The starting design was a 68-residue minibinder against bacterial dihydrodipicolinate synthase. Its third strand paired with an exposed target strand, while its first and second strands rested against a target helix rich in nonpolar residues. All structures and binding outcomes described here were computed rather than measured.

Target: MSDDGVFQWFSAVFAILGDKARDIIVYNIPSLTMVPLTVSLIARLRTAFPNIVIGVKDSSGDWPFTEALLKAHGDLVILVGDERHLARGVRLGGQGAISGMANFVPREVKLMAEEGMDDSRIEDFVEELLKFPVTAAVKTMVTHVTSDEIWLAVRPPLVSISAEGQAQLFRAFDTLFRSKAA

Starting binder: SSDADVEKITVIETEYGGTFAFMHKRTKDGRRILVLMIIADEELVRRLKEALEEGKSVPEIDEILRRS

Predicted starting complex, target first:
Amino acid sequence: MSDDGVFQWFSAVFAILGDKARDIIVYNIPSLTMVPLTVSLIARLRTAFPNIVIGVKDSSGDWPFTEALLKAHGDLVILVGDERHLARGVRLGGQGAISGMANFVPREVKLMAEEGMDDSRIEDFVEELLKFPVTAAVKTMVTHVTSDEIWLAVRPPLVSISAEGQAQLFRAFDTLFRSKAA
Amino acid sequence: SSDADVEKITVIETEYGGTFAFMHKRTKDGRRILVLMIIADEELVRRLKEALEEGKSVPEIDEILRRS
């Protein structure tokens, strides 16, 4: 799909929306959508439709892209959706979206999002999470850290991660965050 | 701290074959924001259409669009 084709798709949908074509955050997650948004495409959209797009949510996992986005379009709201890039993004004027890791390491993610503080444990653990379906892995990790009796009584949607995969996630987490690994 | 829950999901298809999903969110001061995904992945489009036809809840459809 070329940028011209994607631009044509945006133009068509904005025309359909009419006066509701405002306050739009465009979501870049090409691994899911199969439509990568480029810095130049966003610039074209802003020139052609100057009052429609207010921000970009970037979950590409591509730091060179995220950096280019912040430099070219940092006057927009730029939401950094990859925890490996969150601290660096915040230091360049970006903002954090609610992160999956905030569900089980909320304090550490908050420091990244509010203070721009690097945390290599978070960055390394994201690499482990990406070996699995992300939502299922996050739910698995919530069960690991909570030990809440009510939570344990709920049947979590863990069917997409094997027992071996869960053990791998638990060992990686314990090594990085609990430091007393055997 | 300000990622509001998705209140509504609407889907638009254009004559060019593109599929557009809008997640409707509301800020604390009451302003509506649309988070827009443009989808070319045929399997994701099929799953989304199936969920809508089956009357899946907004949280269930949102989970499809956040991808796990």
């Amino acid at each position: 799909m070329s940028d011209d084709g994607v631009f044509q798709w945006f133009s068509a949908v904005f025309a359909i929306l009419g006066d509701k074509a405002r306050d739009i955050i465009v979501y870049n997650i090409p691994s899911l959508t199969m439509v990568p948004l480029t810095v130049s495409l966003i610039a074209r959209l802003r020139t052609a439709f100057p009052n429609i797009v207010i921000g970009v949510k970037d979950s590409s996992g591509d730091w060179p892209f995220t950096e280019a986005l912040l430099k070219a379009h940092g006057d927009l709201v730029i939401l950094v959706g990859d925890e490996r890039h969150l601290a660096r993004g915040v230091r360049l004027g970006g903002q954090g979206a609610i992160s999956g890791m905030a569900n089980f390491v909320p304090r550490e993610v908050k420091l990244m999002a509010e203070e721009g503080m690097d945390d290599s444990r978070i960055e390394d653990f994201v690499e482990e999470l990406l070996k699995f379906p992300v939502t299922a892995a996050v739910k698995t990790m919530v069960t690991h850290v909570t030990s809440d009796e009510i939570w344990l009584a709920v049947r979590p949607p863990l069917v997409s991660i094997s027992a071996e995969g869960q053990a791998q996630l638990f060992r990686a987490f314990d090594t990085l965050f609990r430091s007393k690994a055997a | 701290s300000s990622d509001a829950d998705v209140e509504k999901i609407t889907v638009i298809e254009t004559e060019y074959g593109g599929t557009f999903a809008f997640m409707h969110k509301r800020t604390k001061d009451g302003r509506r924001i649309l988070v827009l995904m443009i989808i070319a992945d045929e399997e994701l489009v099929r799953r989304l259409k199936e969920a809508l036809e089956e009357g899946k809840s907004v949280p269930e459809i949102d989970e499809i669009l956040r991808r796990s």

Each trial altered the template, the best binder up to that point.

## Trial 1: positions 34 and 41

The substitutions were p.Leu34Lys and p.Asp41Asn. Leu34, in the third strand, had paired with the target's Asp23 and Ile25 and packed against Ile24; Asp41, in a loop, had met target Thr33 and Met34. Predicted affinity rose, and the variant became the template. Lys34 hydrogen-bonded to the backbone of target Lys20 and Arg22, and Asn41 to that of Leu32. Both side chains can donate hydrogen bonds, so either may have helped by satisfying exposed carbonyls.

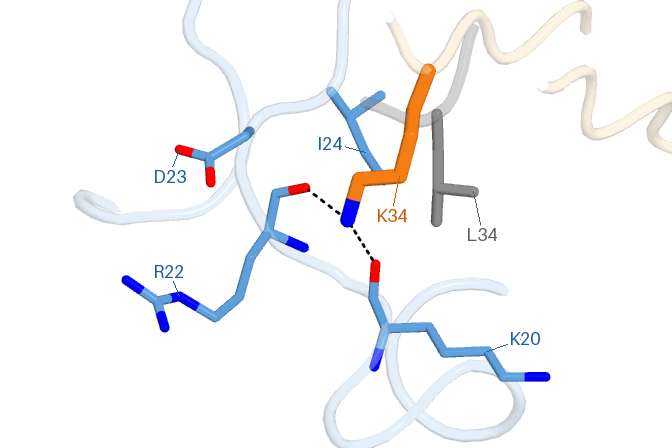
Substitution p.Leu34Lys beside target Lys20, Arg22, Asp23 and Ile24, with the old side chain gray, the new orange and the target blue. Here and below, any dashes link polar atoms that lie close in one sampled model; only those that persist from model to model count as bonds in the text.

## Trial 2: positions 60 and 64

Substitutions p.Glu60Asp and p.Ile64Met changed second-helix residues that had no steady target contact. The binder was now predicted to bind far less readily. It could not be placed reliably, a result the contacts did not explain.

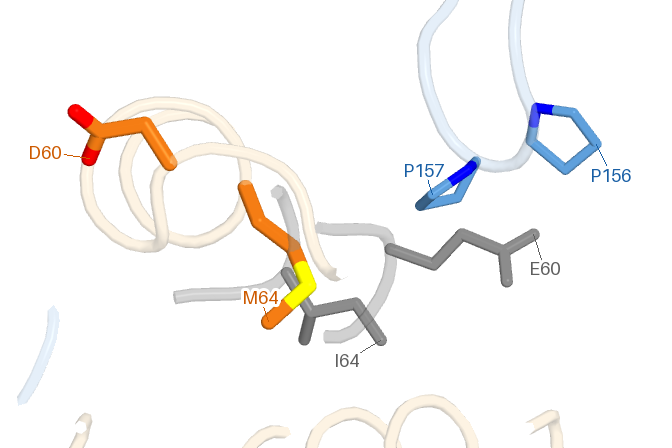
Substitutions p.Glu60Asp and p.Ile64Met, overlaid on the template's pose near target Pro156 and Pro157.

## Trial 3: positions 17 and 44

Next came p.Gly17Asn and p.Leu44Asp. Gly17 had grazed the target's Trp9, and Leu44, in the first helix, had packed against its Leu32. The pair amounted to a large downgrade in modelled binding, with no dependable pose. A short, charged aspartate probably suited a leucine partner poorly, though losing glycine might also have strained the fold.

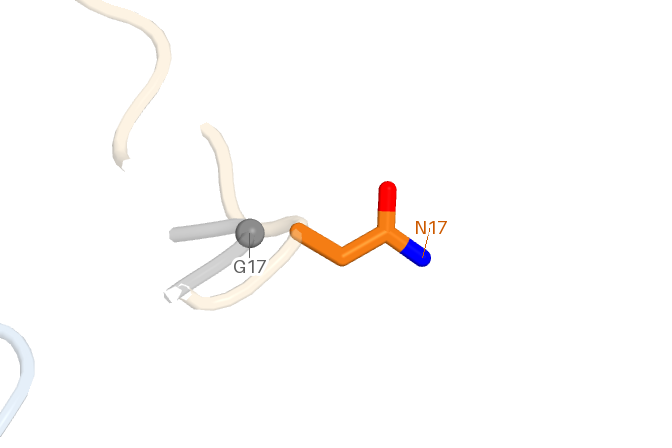
Substitution p.Gly17Asn, with no target residue near enough to draw.

## Trial 4: positions 20 and 25

Both p.Phe20Gln and p.Lys25Glu lay in the second strand. Phe20 had covered the target's Trp9, Phe10 and Val13, while Lys25 had sat near its similarly charged Lys57. The variant was a far worse predicted binder than the template. Gln20 reached only Val13, and Glu25 found no partner. Lost aromatic packing probably outweighed any relief of repulsion.

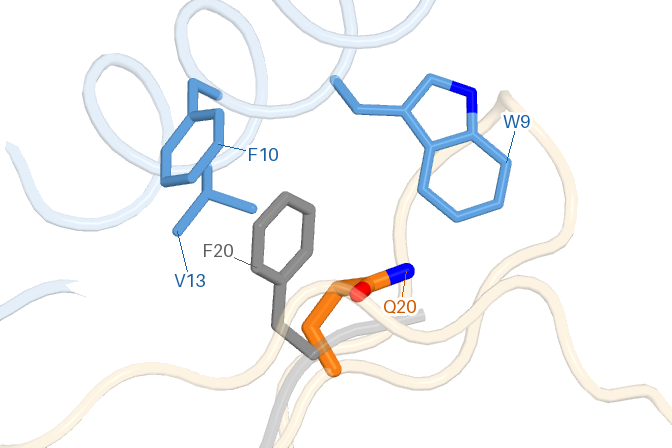
Substitution p.Phe20Gln beside target Trp9, Phe10 and Val13.

## Trial 5: positions 36 and 63

This trial combined p.Leu36Arg and p.Glu63Arg. Leu36 had paired with the target strand and nestled among its Phe10, Phe14 and Ile24; Glu63 had formed a salt bridge with target Lys139. Predicted affinity fell steeply, and no credible pose emerged. Burying a charge in a nonpolar pocket or reversing one opposite a lysine could each have been responsible.

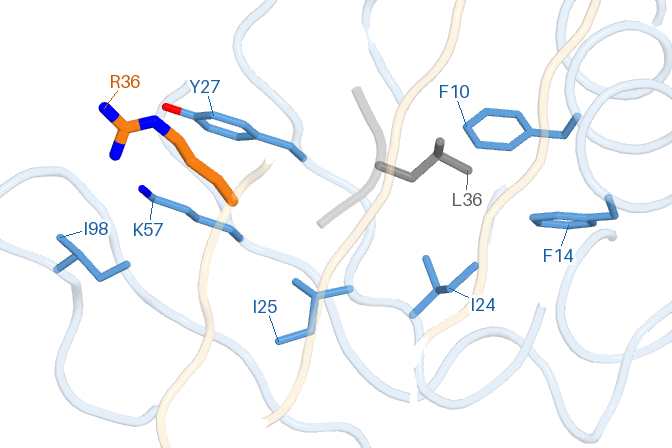
Substitution p.Leu36Arg, overlaid on the template's pose near target Phe10, Phe14 and Ile24.

## Trial 6: positions 14 and 65

With p.Thr14Tyr and p.Leu65Trp, both side chains grew. Thr14, in the first strand, had lain against the target's Ala12, Val13 and Ile16; Leu65 had brushed its Leu32. The binder was expected to bind much less readily. Its placement became uncertain, perhaps because one or both rings lacked room.

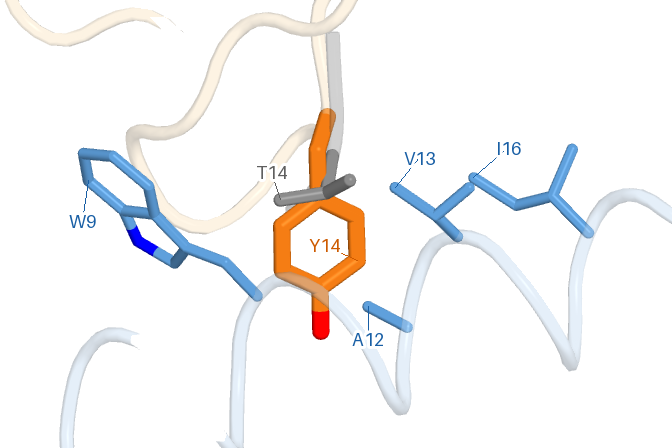
Substitution p.Thr14Tyr beside target Trp9, Ala12, Val13 and Ile16.

## Trial 7: positions 37 and 60

Here p.Met37Ala accompanied p.Glu60Asp. Met37 had packed against the target's Tyr27 and Thr33, whereas Glu60 had no lasting partner. This was a major downgrade in computed binding. Ala37 retained only Tyr27, and the binder's Asn41 also stopped packing on Thr33. Thinner packing was a plausible cause, but Asp60 had also featured in trial 2 and could not be excluded.

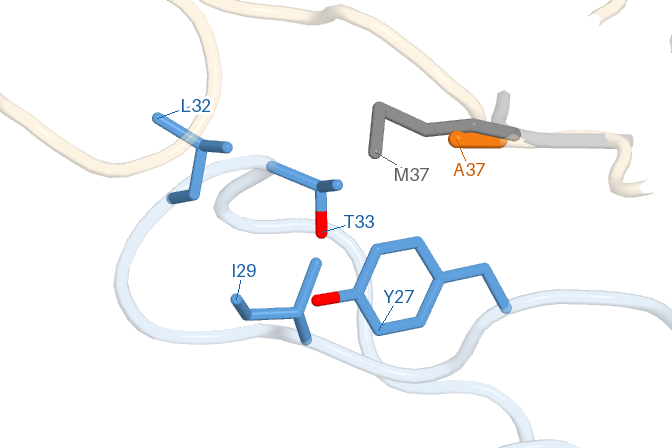
Substitution p.Met37Ala beside target Tyr27, Ile29, Leu32 and Thr33.

## Trial 8: positions 34 and 44

The substitutions were p.Lys34Arg and p.Leu44Phe. Lys34 had bonded to the backbone of target Lys20 and Arg22, and Leu44 had touched target Leu32. The variant was modelled as a much worse binder than the template. Arg34 lost the Lys20 bond, Phe44 stayed on Leu32, and the pose shifted, drawing the binder's Ile12 off the target helix. Added bulk, perhaps the rigid ring, may have forced that movement.

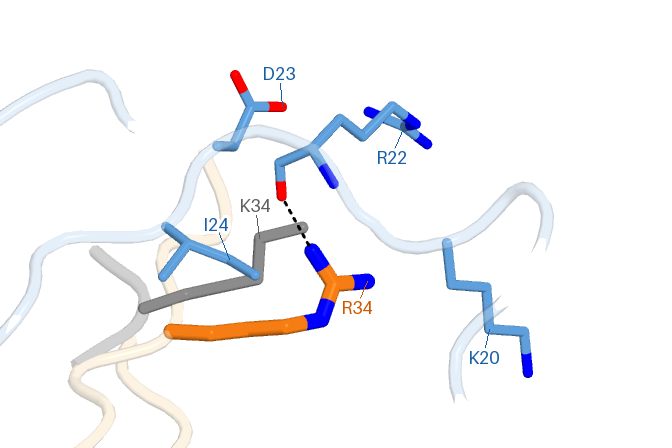
Substitution p.Lys34Arg beside target Lys20, Arg22, Asp23 and Ile24.

## Trial 9: positions 20 and 33

Substitution p.Phe20Lys replaced the ring lying on the target's Trp9, Phe10 and Val13, and p.Ile33Leu altered a contact with its Ile25. The predicted loss of affinity was large. Leu33 still met Ile25, but Lys20 made no stable contact. As with glutamine, uncovering the target's aromatic patch seemed the likelier cause.

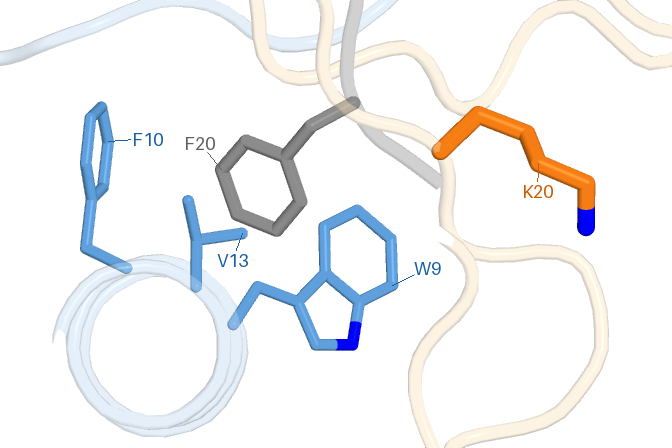
Substitution p.Phe20Lys beside target Trp9, Phe10 and Val13.

## Trial 10: positions 41 and 63

This trial joined p.Asn41Thr and p.Glu63Gln. Asn41 had hydrogen-bonded to the target's Leu32 and Thr33, and Glu63 had paired with its Lys139. The binder was predicted to engage the target far less readily and had no trustworthy pose. Threonine may have been too short to reach the Leu32 backbone, and neutral glutamine could not form a salt bridge; their effects were inseparable.

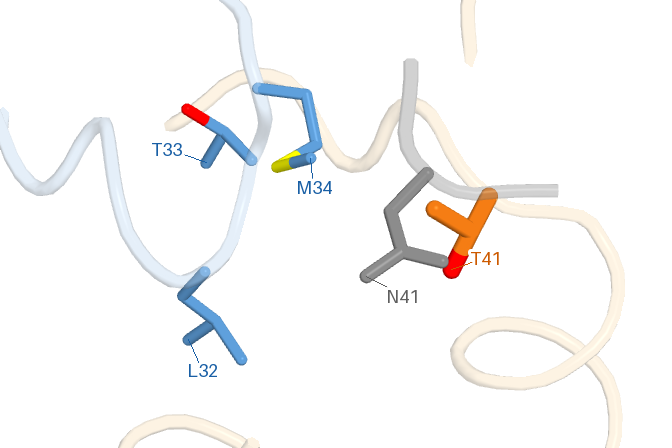
Substitution p.Asn41Thr beside target Leu32, Thr33 and Met34.

## Trial 11: positions 16 and 35

Next were p.Tyr16Trp and p.Val35Gln. Tyr16, in a loop, had touched the target's Ala12 and made a backbone hydrogen bond to Trp9; Val35 had packed against target Tyr27. The pair was roughly neutral for predicted binding and was not retained. Trp16 kept only Ala12, while Gln35 moved to Ile25, suggesting some latitude at both positions.

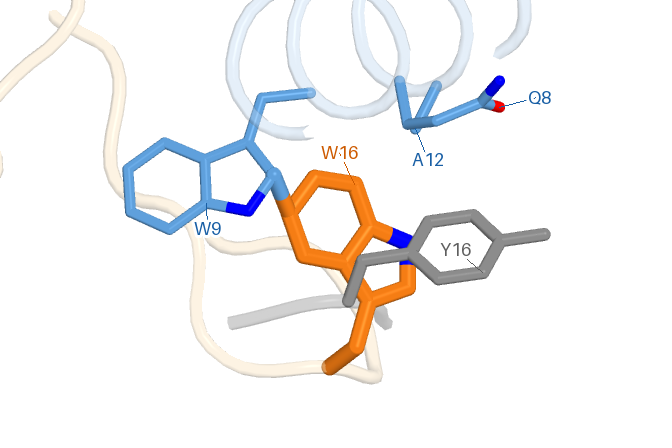
Substitution p.Tyr16Trp beside target Gln8, Trp9 and Ala12.

## Trial 12: positions 3 and 38

Substitutions p.Asp3Glu and p.Ile38Pro were tried together. Asp3 had skimmed the target's Ile98, and Ile38, ending the third strand, had packed against its Trp9, Phe10 and Val35. The variant was a better predicted binder and became the template. Glu3 packed on Ile98, Pro38 kept Phe10 and Val35, and the binder's Ala40 gained target Met34. Proline may have stiffened the entry to the loop, although neither substitution was tested alone.

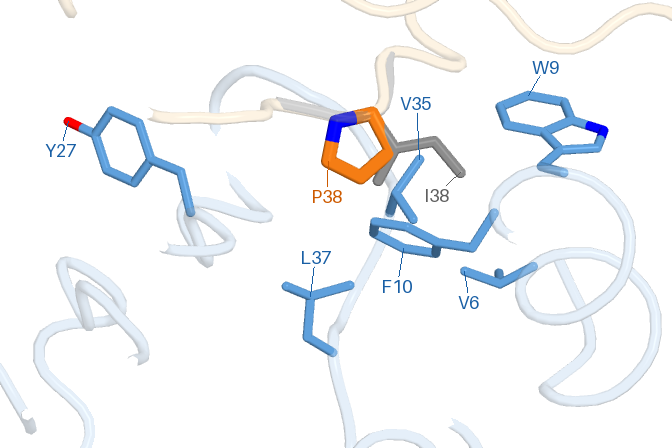
Substitution p.Ile38Pro near target Trp9, Phe10, Tyr27 and Val35.

## Trial 13: positions 38 and 44

With p.Pro38Ser and p.Leu44Phe, the altered residues had touched the target's Phe10 and Val35, and its Leu32, respectively. Predicted affinity declined. Those contacts survived, but the salt bridge from binder Glu63 to target Lys139 disappeared. Serine may have loosened the backbone, or Phe44, shared with trial 8, may have fitted poorly.

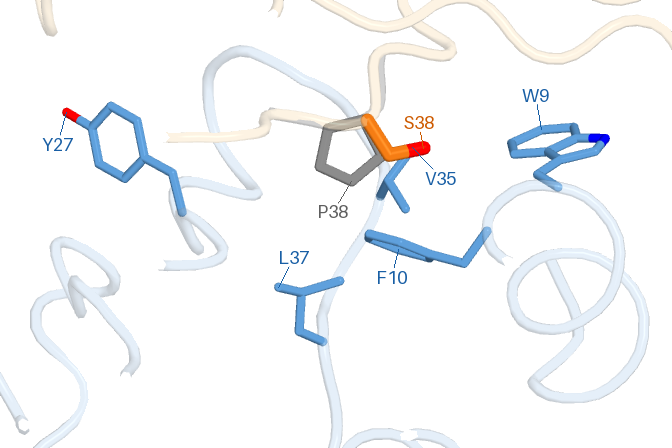
Substitution p.Pro38Ser near target Trp9, Phe10, Tyr27 and Val35.

## Trial 14: positions 20 and 67

This trial paired p.Phe20Trp with p.Arg67Glu. Phe20 had covered the target's Trp9, Phe10 and Val13, while Arg67 had only grazed the surface around its Leu32 and Thr135. The binder was expected to bind about as before, and the template stood. Trp20 preserved the phenylalanine's contacts and Glu67 stayed peripheral, suggesting that either aromatic ring could serve at position 20.

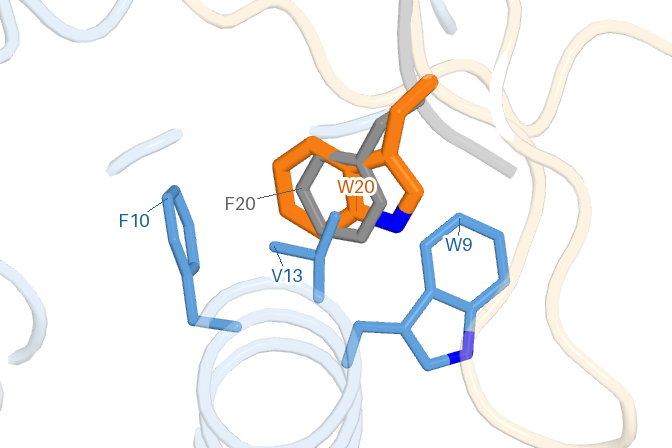
Substitution p.Phe20Trp beside target Trp9, Phe10 and Val13.

## Trial 15: positions 3 and 22

The substitutions were p.Glu3His and p.Phe22Lys. Glu3 had rested on the target's Ile98, and Phe22 on its Leu17 and Ile24. The change was about neutral in modelled binding and was not adopted. His3 lost contact, implying that Ile98 mattered little. Lys22 still reached Leu17, probably through its hydrocarbon stem.

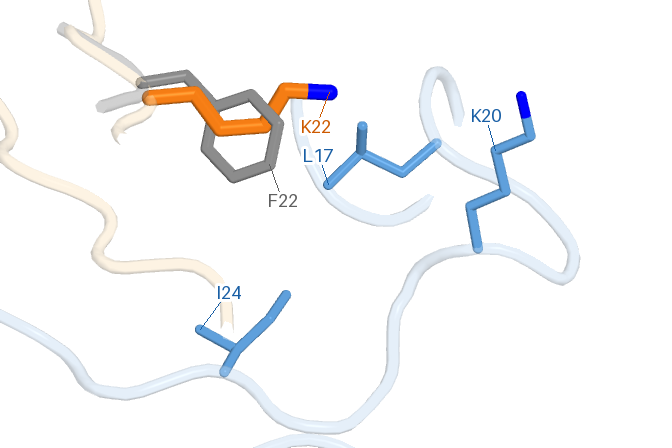
Substitution p.Phe22Lys beside target Leu17, Lys20 and Ile24.

## Trial 16: positions 35 and 44

Substitutions p.Val35Ile and p.Leu44Lys changed residues packed against the target's Tyr27 and Leu32, respectively. The variant was predicted to be about as good a binder as the template, which remained. Both contacts persisted, although binder Asn41 lost its bond to Leu32. Lysine's long, flexible stem may have mimicked leucine better than aspartate or phenylalanine could.

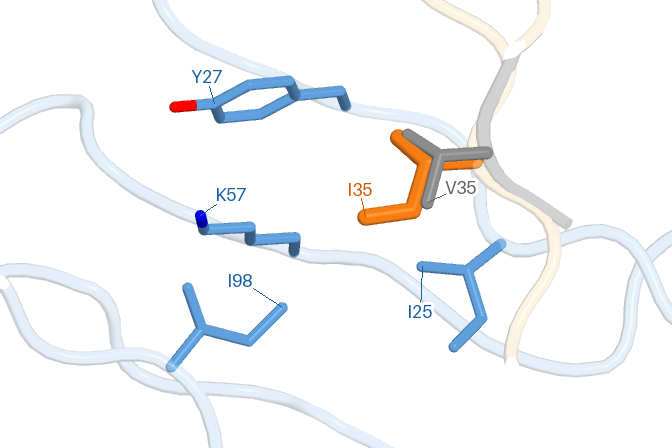
Substitution p.Val35Ile beside target Ile25, Tyr27, Lys57 and Ile98.

## Trial 17: positions 3 and 14

Here p.Glu3Asn accompanied p.Thr14Ser. Glu3 had contacted the target's Ile98, and Thr14 its Ala12, Val13 and Ile16. Predicted affinity held roughly level, so the template was kept. Asn3 retained Ile98, while Ser14 only brushed the helix. Position 14 seemed to tolerate shrinking better than enlargement.

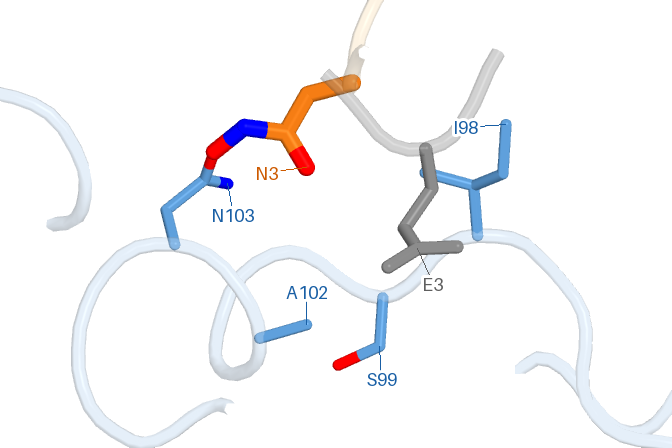
Substitution p.Glu3Asn beside target Ile98, Ser99, Ala102 and Asn103.

## Trial 18: positions 34 and 67

This trial combined p.Lys34Arg and p.Arg67Glu. Lys34 had bonded to the backbone of target Lys20 and Arg22; Arg67 had lightly touched the target near Thr135. The binder was predicted to bind much as before, leaving the template unchanged. Arg34 exchanged those bonds for a salt bridge with target Asp23, perhaps offset by repulsion from Arg22, and Glu67 remained marginal. This tolerance pointed to Phe44 as the likelier problem in trial 8.

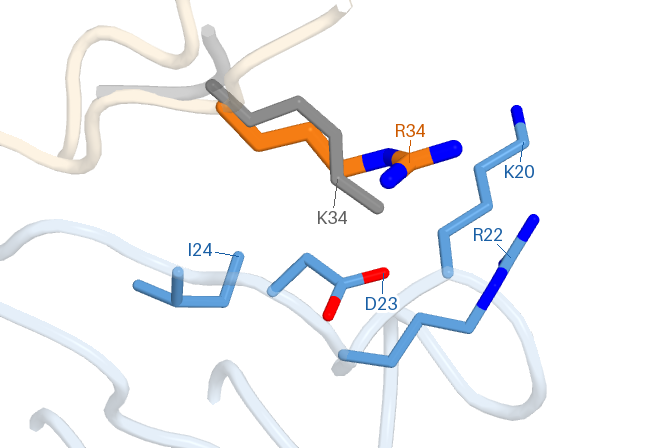
Substitution p.Lys34Arg beside target Lys20, Arg22, Asp23 and Ile24.

## The resulting design

The best design came from trial 12 and carried p.Asp3Glu, p.Leu34Lys, p.Ile38Pro and p.Asp41Asn. It was predicted to bind far better than the starting design, with a confidently modelled interface.

Final binder: SSEADVEKITVIETEYGGTFAFMHKRTKDGRRIKVLMPIANEELVRRLKEALEEGKSVPEIDEILRRS

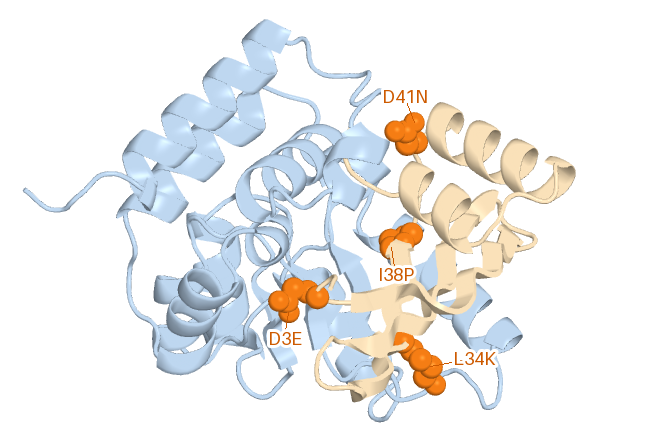
The final complex, with the target pale blue, the binder pale orange and side chains differing from the start as orange spheres.

Because substitutions came in pairs, individual preferences remained inferences. The predictions favored a third strand paired with the target's Ile25 and Tyr27, with nonpolar Leu36 and Met37 packing alongside and proline at its end. They also favored an aromatic residue at binder position 20 over target Trp9, Phe10 and Val13, lysine or arginine at 34, asparagine at 41, and glutamate at 63 opposite target Lys139. Binder position 44 suited leucine or lysine, while 3, 16, 22, 35 and 67 accepted the alternatives tried.

The predictions argued against glutamine or lysine at binder position 20, charge at 36, truncation at 37, a bulky ring at 14, and aspartate or phenylalanine at 44. Even the second helix called for caution, since substitutions there accompanied large predicted losses where no steady contact was at stake.